Side-chain changes in a nanobody modelled against a bacterial DUF2442 domain-containing protein

Target, DUF2442 domain-containing protein: MLKVKKVQPNRNLTLNVELSDGRVGAFDMKPFVNKGVFVVLHDYDNFKKVRPFLSGVVWDNGADLSADTISCGLLSPNFKHSQDRVTKF

Starting nanobody, numbered sequentially along the chain: QVQLQESGGGLVQAGGSLRLSCAASGRTISTYFMGWFRQAPGKEREFVAAVWPNGDVTYYADSVKGRFTISRDNAKNTVFLQMNSLKPEDTAVYYCAGGLYVNLGRPAEGWDYWGKGTQVTVSS

Predicted complex (target, then binder):
């Protein structure tokens, strides 16, 4: 049921996304672009060729991410919670 | 990290127009979702408008659709709210906000940076 409604690639290797449940945010691709089929996405000309597909997103080379994976990487507002505040003090 | 300063508020007659500006300093806002909120006396702060980092996607509260336009100029590190056909009900302190996340169901949540606000007063 969760779907990516809109996606926009950014040159800093992030995606702006709107999810079907109303969440909108940035998803950081940097942890992914060192692995397998995602490696070519370091090149922005490849990275920019992203679109919604099924419930998630897909790039021209066939790499894809599910809405669930994207959802988990869109940090909840203020999710950097008590642990971060304690360690930063 | 990011300081936001609103300007352009004031007193205007109903049916008039105002353009608010939100100047950001400290960091570029080009990767941030930006938005406008307002708070009238005795009321909760309410969402007005939001815009994606590149400016292509916008959202509006139903109460302002067709009258207000949010825009941004990333080269000037500035966000705008063009307010047309103003009504007395638009009277409020208007706040600029920036963040990496927006929840359209809870639109006040997730914003990291807030301006100090600018007063807009619409007289009958």
């Amino acid at each position: 049921m969760l779907k990516v409604k809109k996606v926009q690639p950014n040159r800093n290797l992030t995606l702006n996304v709107e999810l079907s449940d109303g969440r909108v945010g940035a998803f950081d691709m940097k942890p992914f672009v060192n692995k397998g089929v995602f490696v070519v996405l370091h090149d922005y000309d490849n990275f920019k060729k992203v679109r919604p597909f099924l419930s998630g997103v897909v790039w021209d080379n066939g790499a894809d991410l599910s809405a669930d994976t994207i959802s988990c990487g869109l940090l909840s507002p203020n999710f950097k919670h008590s642990q971060d505040r304690v360690t930063k003090f | 990290q990011v300081q936001l300063q609103e300007s352009g508020g004031g007193l205007v007659q109903a049916g008039g127009s105002l353009r608010l500006s939100c100047a950001a300093s400290g960091r570029t806002i080009s990767t941030y979702f930006m938005g406008w909120f307002r708070q009238a006396p005795g009321k909760e702060r309410e969402f007005v408008a939001a815009v994606w980092p590149n400016g292509d996607v916008t959202y509006y509260a139903d109460s302002v659709k067709g009258r207000f336009t949010i825009s941004r100029d990333n080269a000037k590190n500035t966000v705008f709210l063009q307010m047309n056909s103003l009504k007395p009900e638009d009277t409020a302190v208007y706040y600029c906000a920036g963040g990496l996340y927006v929840n359209l169901g809870r639109p006040a949540e997730g914003w990291d940076y807030w301006g100090k606000g600018t007063q807009v007063t619409v007289s009958s």

All structures and binding effects described here are computed predictions, not experimental findings.

Design 1. With leucine in place of Tyr101 in CDR3, the binder was predicted to bind about as before. Tyrosine had rested against target Leu74; leucine kept that contact and reached Ser76, suggesting that the aromatic ring was dispensable. The starting sequence was retained.

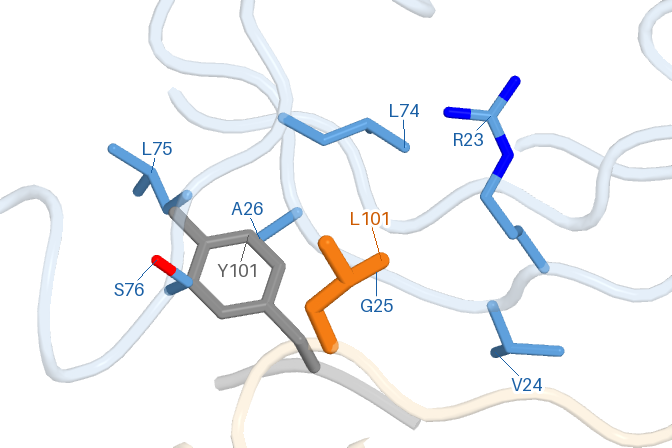
Leucine (orange) in place of binder Tyr101 (gray), with target residues including Leu74 and Ser76 in blue. Only one of the repeated predictions is pictured each time, with dashes for its possible hydrogen bonds; some don't hold up in repeat predictions, and the text doesn't count them.

Design 2. Phenylalanine in place of Tyr59 in CDR2 was expected to bind far less tightly than the best design so far. Tyrosine had lain against target Glu18 and Val24 and hydrogen-bonded to Glu18. The variant could not be placed reliably; since phenylalanine lacks only the hydroxyl, that bond probably mattered.

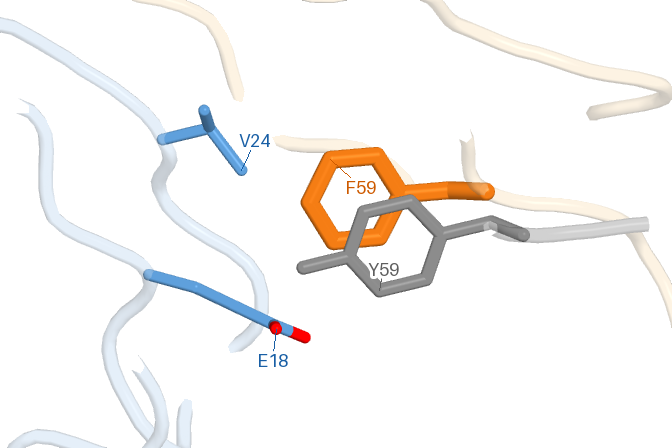
Phenylalanine in place of Tyr59, beside target Glu18 and Val24.

Design 3. Glycine in place of Leu100, arginine in place of Asn103 and phenylalanine in place of Leu104 were assessed together; the binder was predicted to underperform greatly. These CDR3 leucines had formed backbone hydrogen bonds with target Ala26 and Gly22, respectively, while Asn103 grazed Gly22 and Arg23. No dependable complex emerged. Added flexibility, repulsion from Arg23 or crowding could each have contributed.

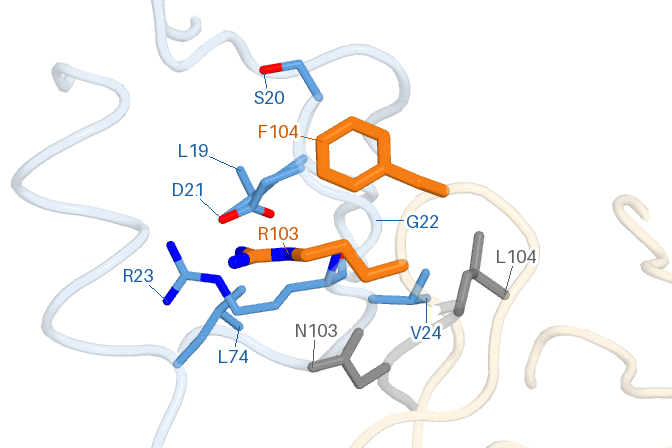
Phenylalanine in place of Leu104 and arginine in place of Asn103, overlaid on the earlier pose near target Gly22, Arg23 and Val24.

Design 4. Glycine in place of Thr31, isoleucine in place of Pro53 and tyrosine in place of Asn103 yielded a much looser binder in the model. Pro53 had sat against target Asn16, whereas Thr31 only brushed Asn12 and Asn103 brushed Gly22 and Arg23. The variant's position was uncertain, and the effects could not be separated.

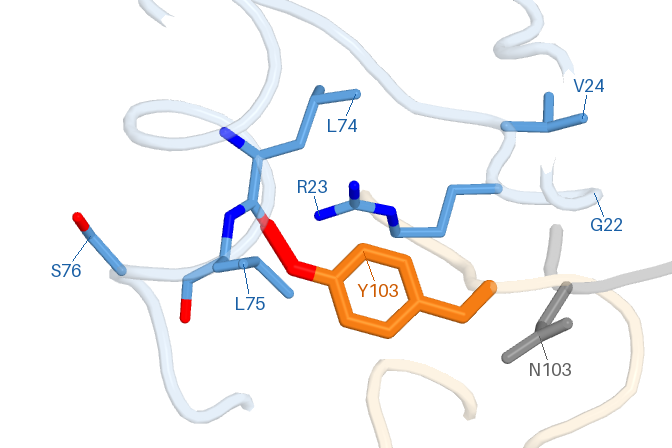
Tyrosine in place of Asn103, near target Gly22, Arg23 and Leu74.

Design 5. Once valine was put in place of Pro53, predicted binding became far weaker. No reliable arrangement remained to show a contact with target Asn16. Proline's ring may have both fitted that spot and held CDR2 in shape, which a branched side chain would not reproduce.

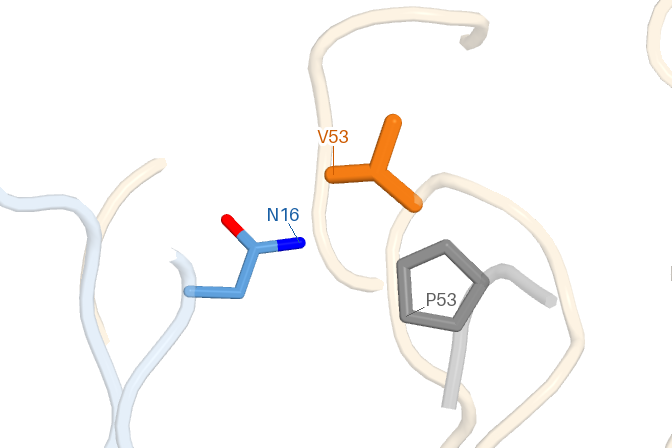
Valine in place of Pro53, beside target Asn16.

Design 6. The variant with proline in place of Asn54 was expected to bind much less tightly. Asparagine had touched and hydrogen-bonded to target Gln8, and the variant found no convincing placement. Proline cannot donate a hydrogen bond and may also have distorted CDR2.

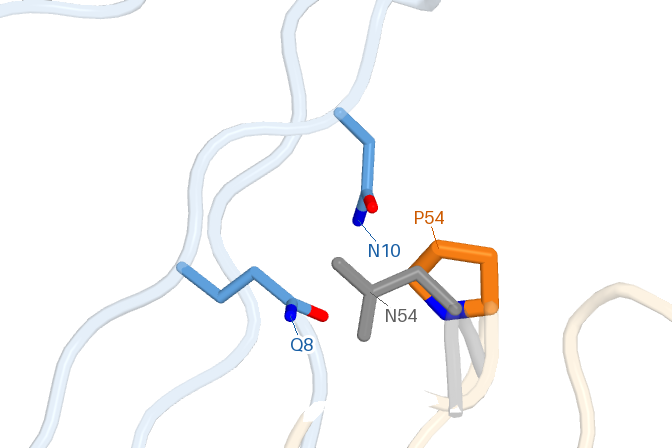
Proline in place of Asn54, near target Gln8 and Asn10.

Design 7. Tryptophan in place of Tyr101 was assessed; the binder was predicted to underperform the best design so far. The model no longer settled on a binding geometry. Given that leucine was tolerated, the larger indole was probably too bulky for the space beside target Leu74.

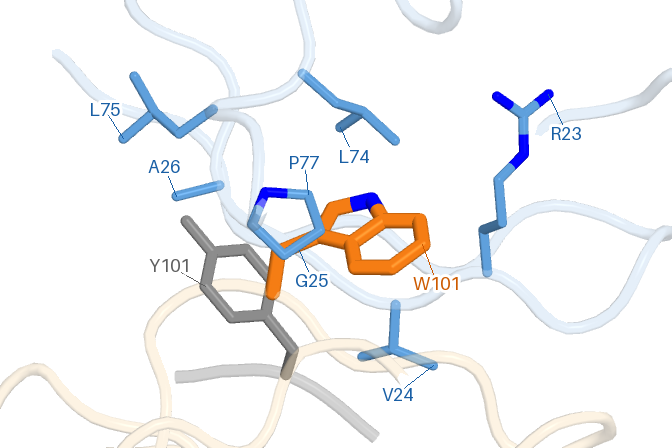
Tryptophan in place of Tyr101, near target Leu74, Leu75 and Pro77.

Design 8. Aspartate in place of Asn103 yielded a tighter predicted binder. Both residues only skimmed target Gly22 and Arg23, so the contacts did not explain the gain. Attraction between the new negative charge and Arg23 was a plausible cause. This became the best design so far.

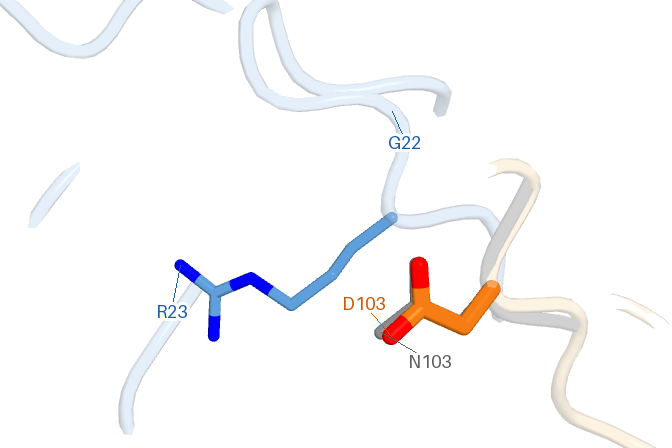
Aspartate in place of Asn103, beside target Gly22 and Arg23.

Design 9. With histidine in place of Leu104, the binder was predicted to bind far more loosely. Leucine had covered target Gly22 and Val24 while its backbone bonded to Gly22. The variant lacked a trustworthy placement, perhaps because a flat, polar ring suited this nonpolar patch poorly.

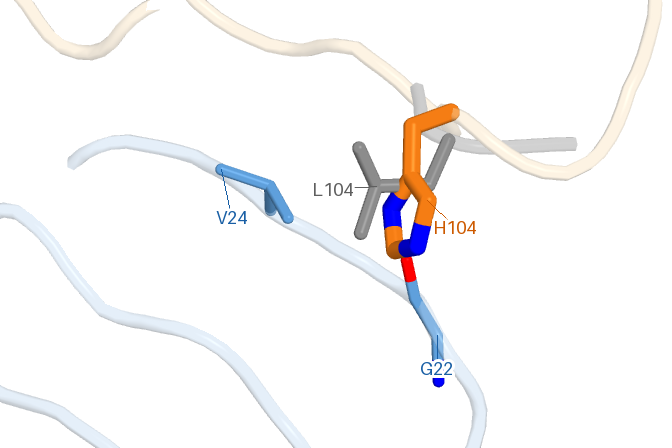
Histidine in place of Leu104, beside target Gly22 and Val24.

Design 10. Valine in place of Phe33 in CDR1 was expected to bind much less tightly than the best design so far. The phenyl ring had spanned target Asn16, Val24 and Gly25, on neighboring strands. Valine was probably too short to cover them, and the complex could not be modelled with confidence.

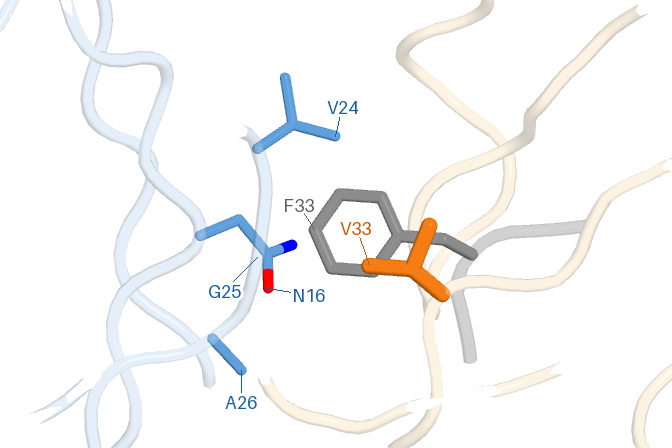
Valine in place of Phe33, facing target Asn16, Val24 and Gly25.

Design 11. Threonine in place of Tyr101 was assessed; the binder was predicted to outperform the best design so far. In the Asp103 background, tyrosine had leaned on target Arg23, Ser76 and Pro77. Threonine instead nestled against Gly25 and Leu74 and hydrogen-bonded to the Leu75 backbone, a fit its compact, hydroxyl-bearing side chain probably allowed.

Elsewhere, binder Asp103 now met target Arg23 and Asp112 met Pro77, while Trp52, Val57 and Leu104 lost close contact with target Val24, Lys6 and Gly22, respectively. Thr101 was carried forward with Asp103.

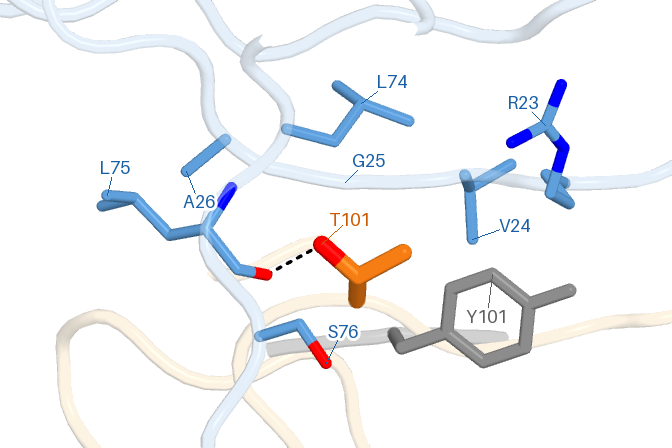
Threonine in place of Tyr101, near target Gly25, Leu74 and Leu75.

Design 12. Isoleucine in place of Pro53, threonine in place of Leu100 and lysine in place of Glu109 yielded a far looser predicted binder, with no well-defined complex. Pro53 had contacted target Asn16, Leu100 had bonded to the Ala26 backbone and rested on Leu75, and Glu109 had grazed Phe89. Losing proline might have sufficed, as in design 5, but was not isolated here.

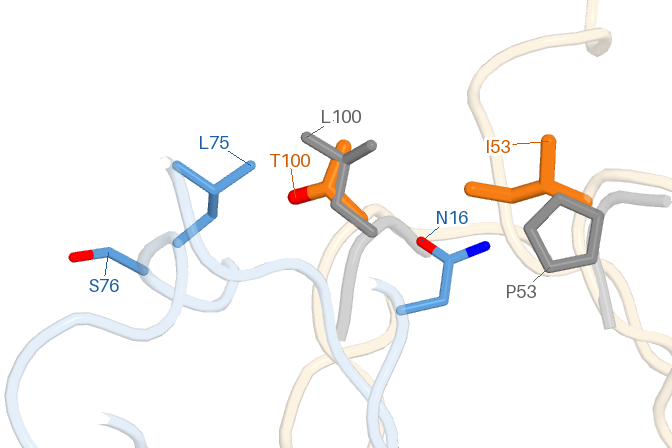
Threonine in place of Leu100 and isoleucine in place of Pro53, with target Asn16, Leu75 and Ser76.

Design 13. With phenylalanine in place of Leu100, serine in place of Thr101 and asparagine in place of Asp103, predicted binding was much weaker. All three positions made only glancing contact, losing their hydrogen bonds to target Ala26 and Leu75 and their close fit against Gly25, Leu74, Leu75 and Arg23. Binder Trp52 shifted from Glu18 toward Val24. Serine's hydroxyl did not preserve threonine's bond in this combination.

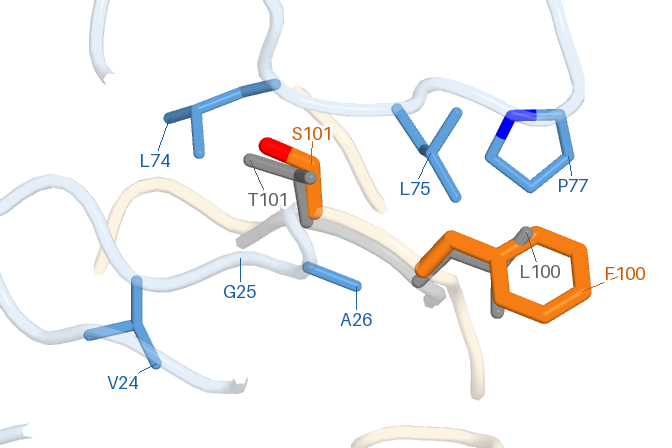
Serine in place of Thr101 and phenylalanine in place of Leu100, near target Gly25, Ala26 and Leu75.

Design 14. The variant with glutamate in place of Asp56, glycine in place of Thr101 and alanine in place of Val102 was expected to bind less tightly. Position 56 remained marginal to target Gln8. Glycine gave up the Leu75 bond and the snug fit against Gly25 and Leu74; alanine kept the backbone bond to Val24 but no longer lay against it. Binder Val57 regained Lys6, which apparently did not offset the trimming of CDR3.

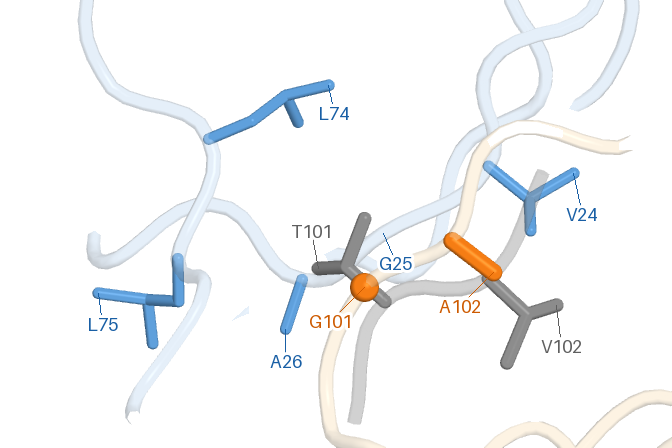
Glycine in place of Thr101 and alanine in place of Val102, near target Val24, Gly25 and Leu75.

Design 15. Tryptophan in place of Phe33, threonine in place of Trp52 and asparagine in place of Leu100 were assessed; the binder was predicted to underperform severely and could not be positioned reliably. Trp52 had stretched across target Lys6, Gln8, Asn16, Val17 and Glu18, a surface threonine could hardly cover. Crowding near Gly25 at position 33, or polarity beside Leu75 at position 100, may also have contributed.

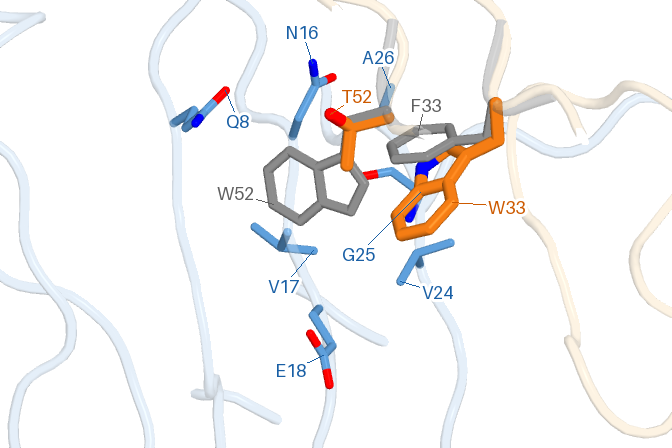
Threonine in place of Trp52 and tryptophan in place of Phe33, overlaid on the earlier pose near target Asn16, Glu18 and Val24.

Design 16. Isoleucine in place of Val57, alanine in place of Gly105 and glutamate in place of Asp112 yielded a tighter predicted binder. The longer isoleucine lay against target Lys6, which valine had only brushed. Alanine lightly touched Asp21 as well as Gly22, and glutamate kept the Pro77 contact. All three were carried forward, although none could be credited individually.

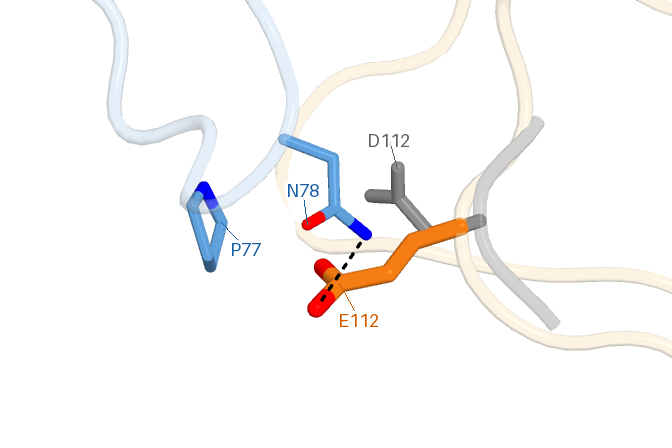
Glutamate in place of Asp112, beside target Pro77 and Asn78.

Design 16 was the best overall, combining Ile57, Thr101, Asp103, Ala105 and Glu112. It had a confidently modelled interface and was predicted to bind far better than the starting nanobody.

Final sequence: QVQLQESGGGLVQAGGSLRLSCAASGRTISTYFMGWFRQAPGKEREFVAAVWPNGDITYYADSVKGRFTISRDNAKNTVFLQMNSLKPEDTAVYYCAGGLTVDLARPAEGWEYWGKGTQVTVSS

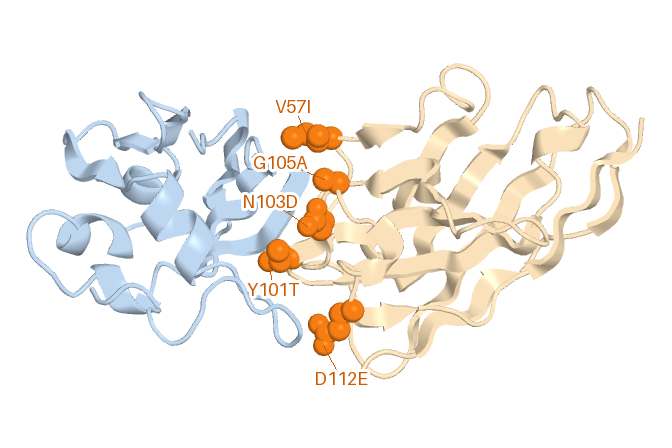
The final complex, with the target pale blue, the binder pale orange and side chains differing from the start as orange spheres.

Against the target's strands, the predictions favored keeping the binder's aromatic residues: Phe33 over Asn16, Val24 and Gly25, Tyr59 with its hydroxyl toward Glu18, and, on less direct evidence, the broad Trp52. Beside them, they favored rigid Pro53 at target Asn16 and hydrogen-bonding Asn54 at Gln8.

In CDR3, they favored backbone bonds from Leu100, Val102 and Leu104 to target Ala26, Val24 and Gly22, with aliphatic side chains retained. Position 101 did best with threonine, compact and able to bond to Leu75, and position 103 with a negative charge near Arg23. Ile57, Ala105 and Glu112 were supported only as a group. The changes to avoid, according to the models, were shrinking Phe33, removing the Tyr59 hydroxyl, replacing Pro53 with a branched residue, and introducing proline at 54, tryptophan at 101 or histidine at 104.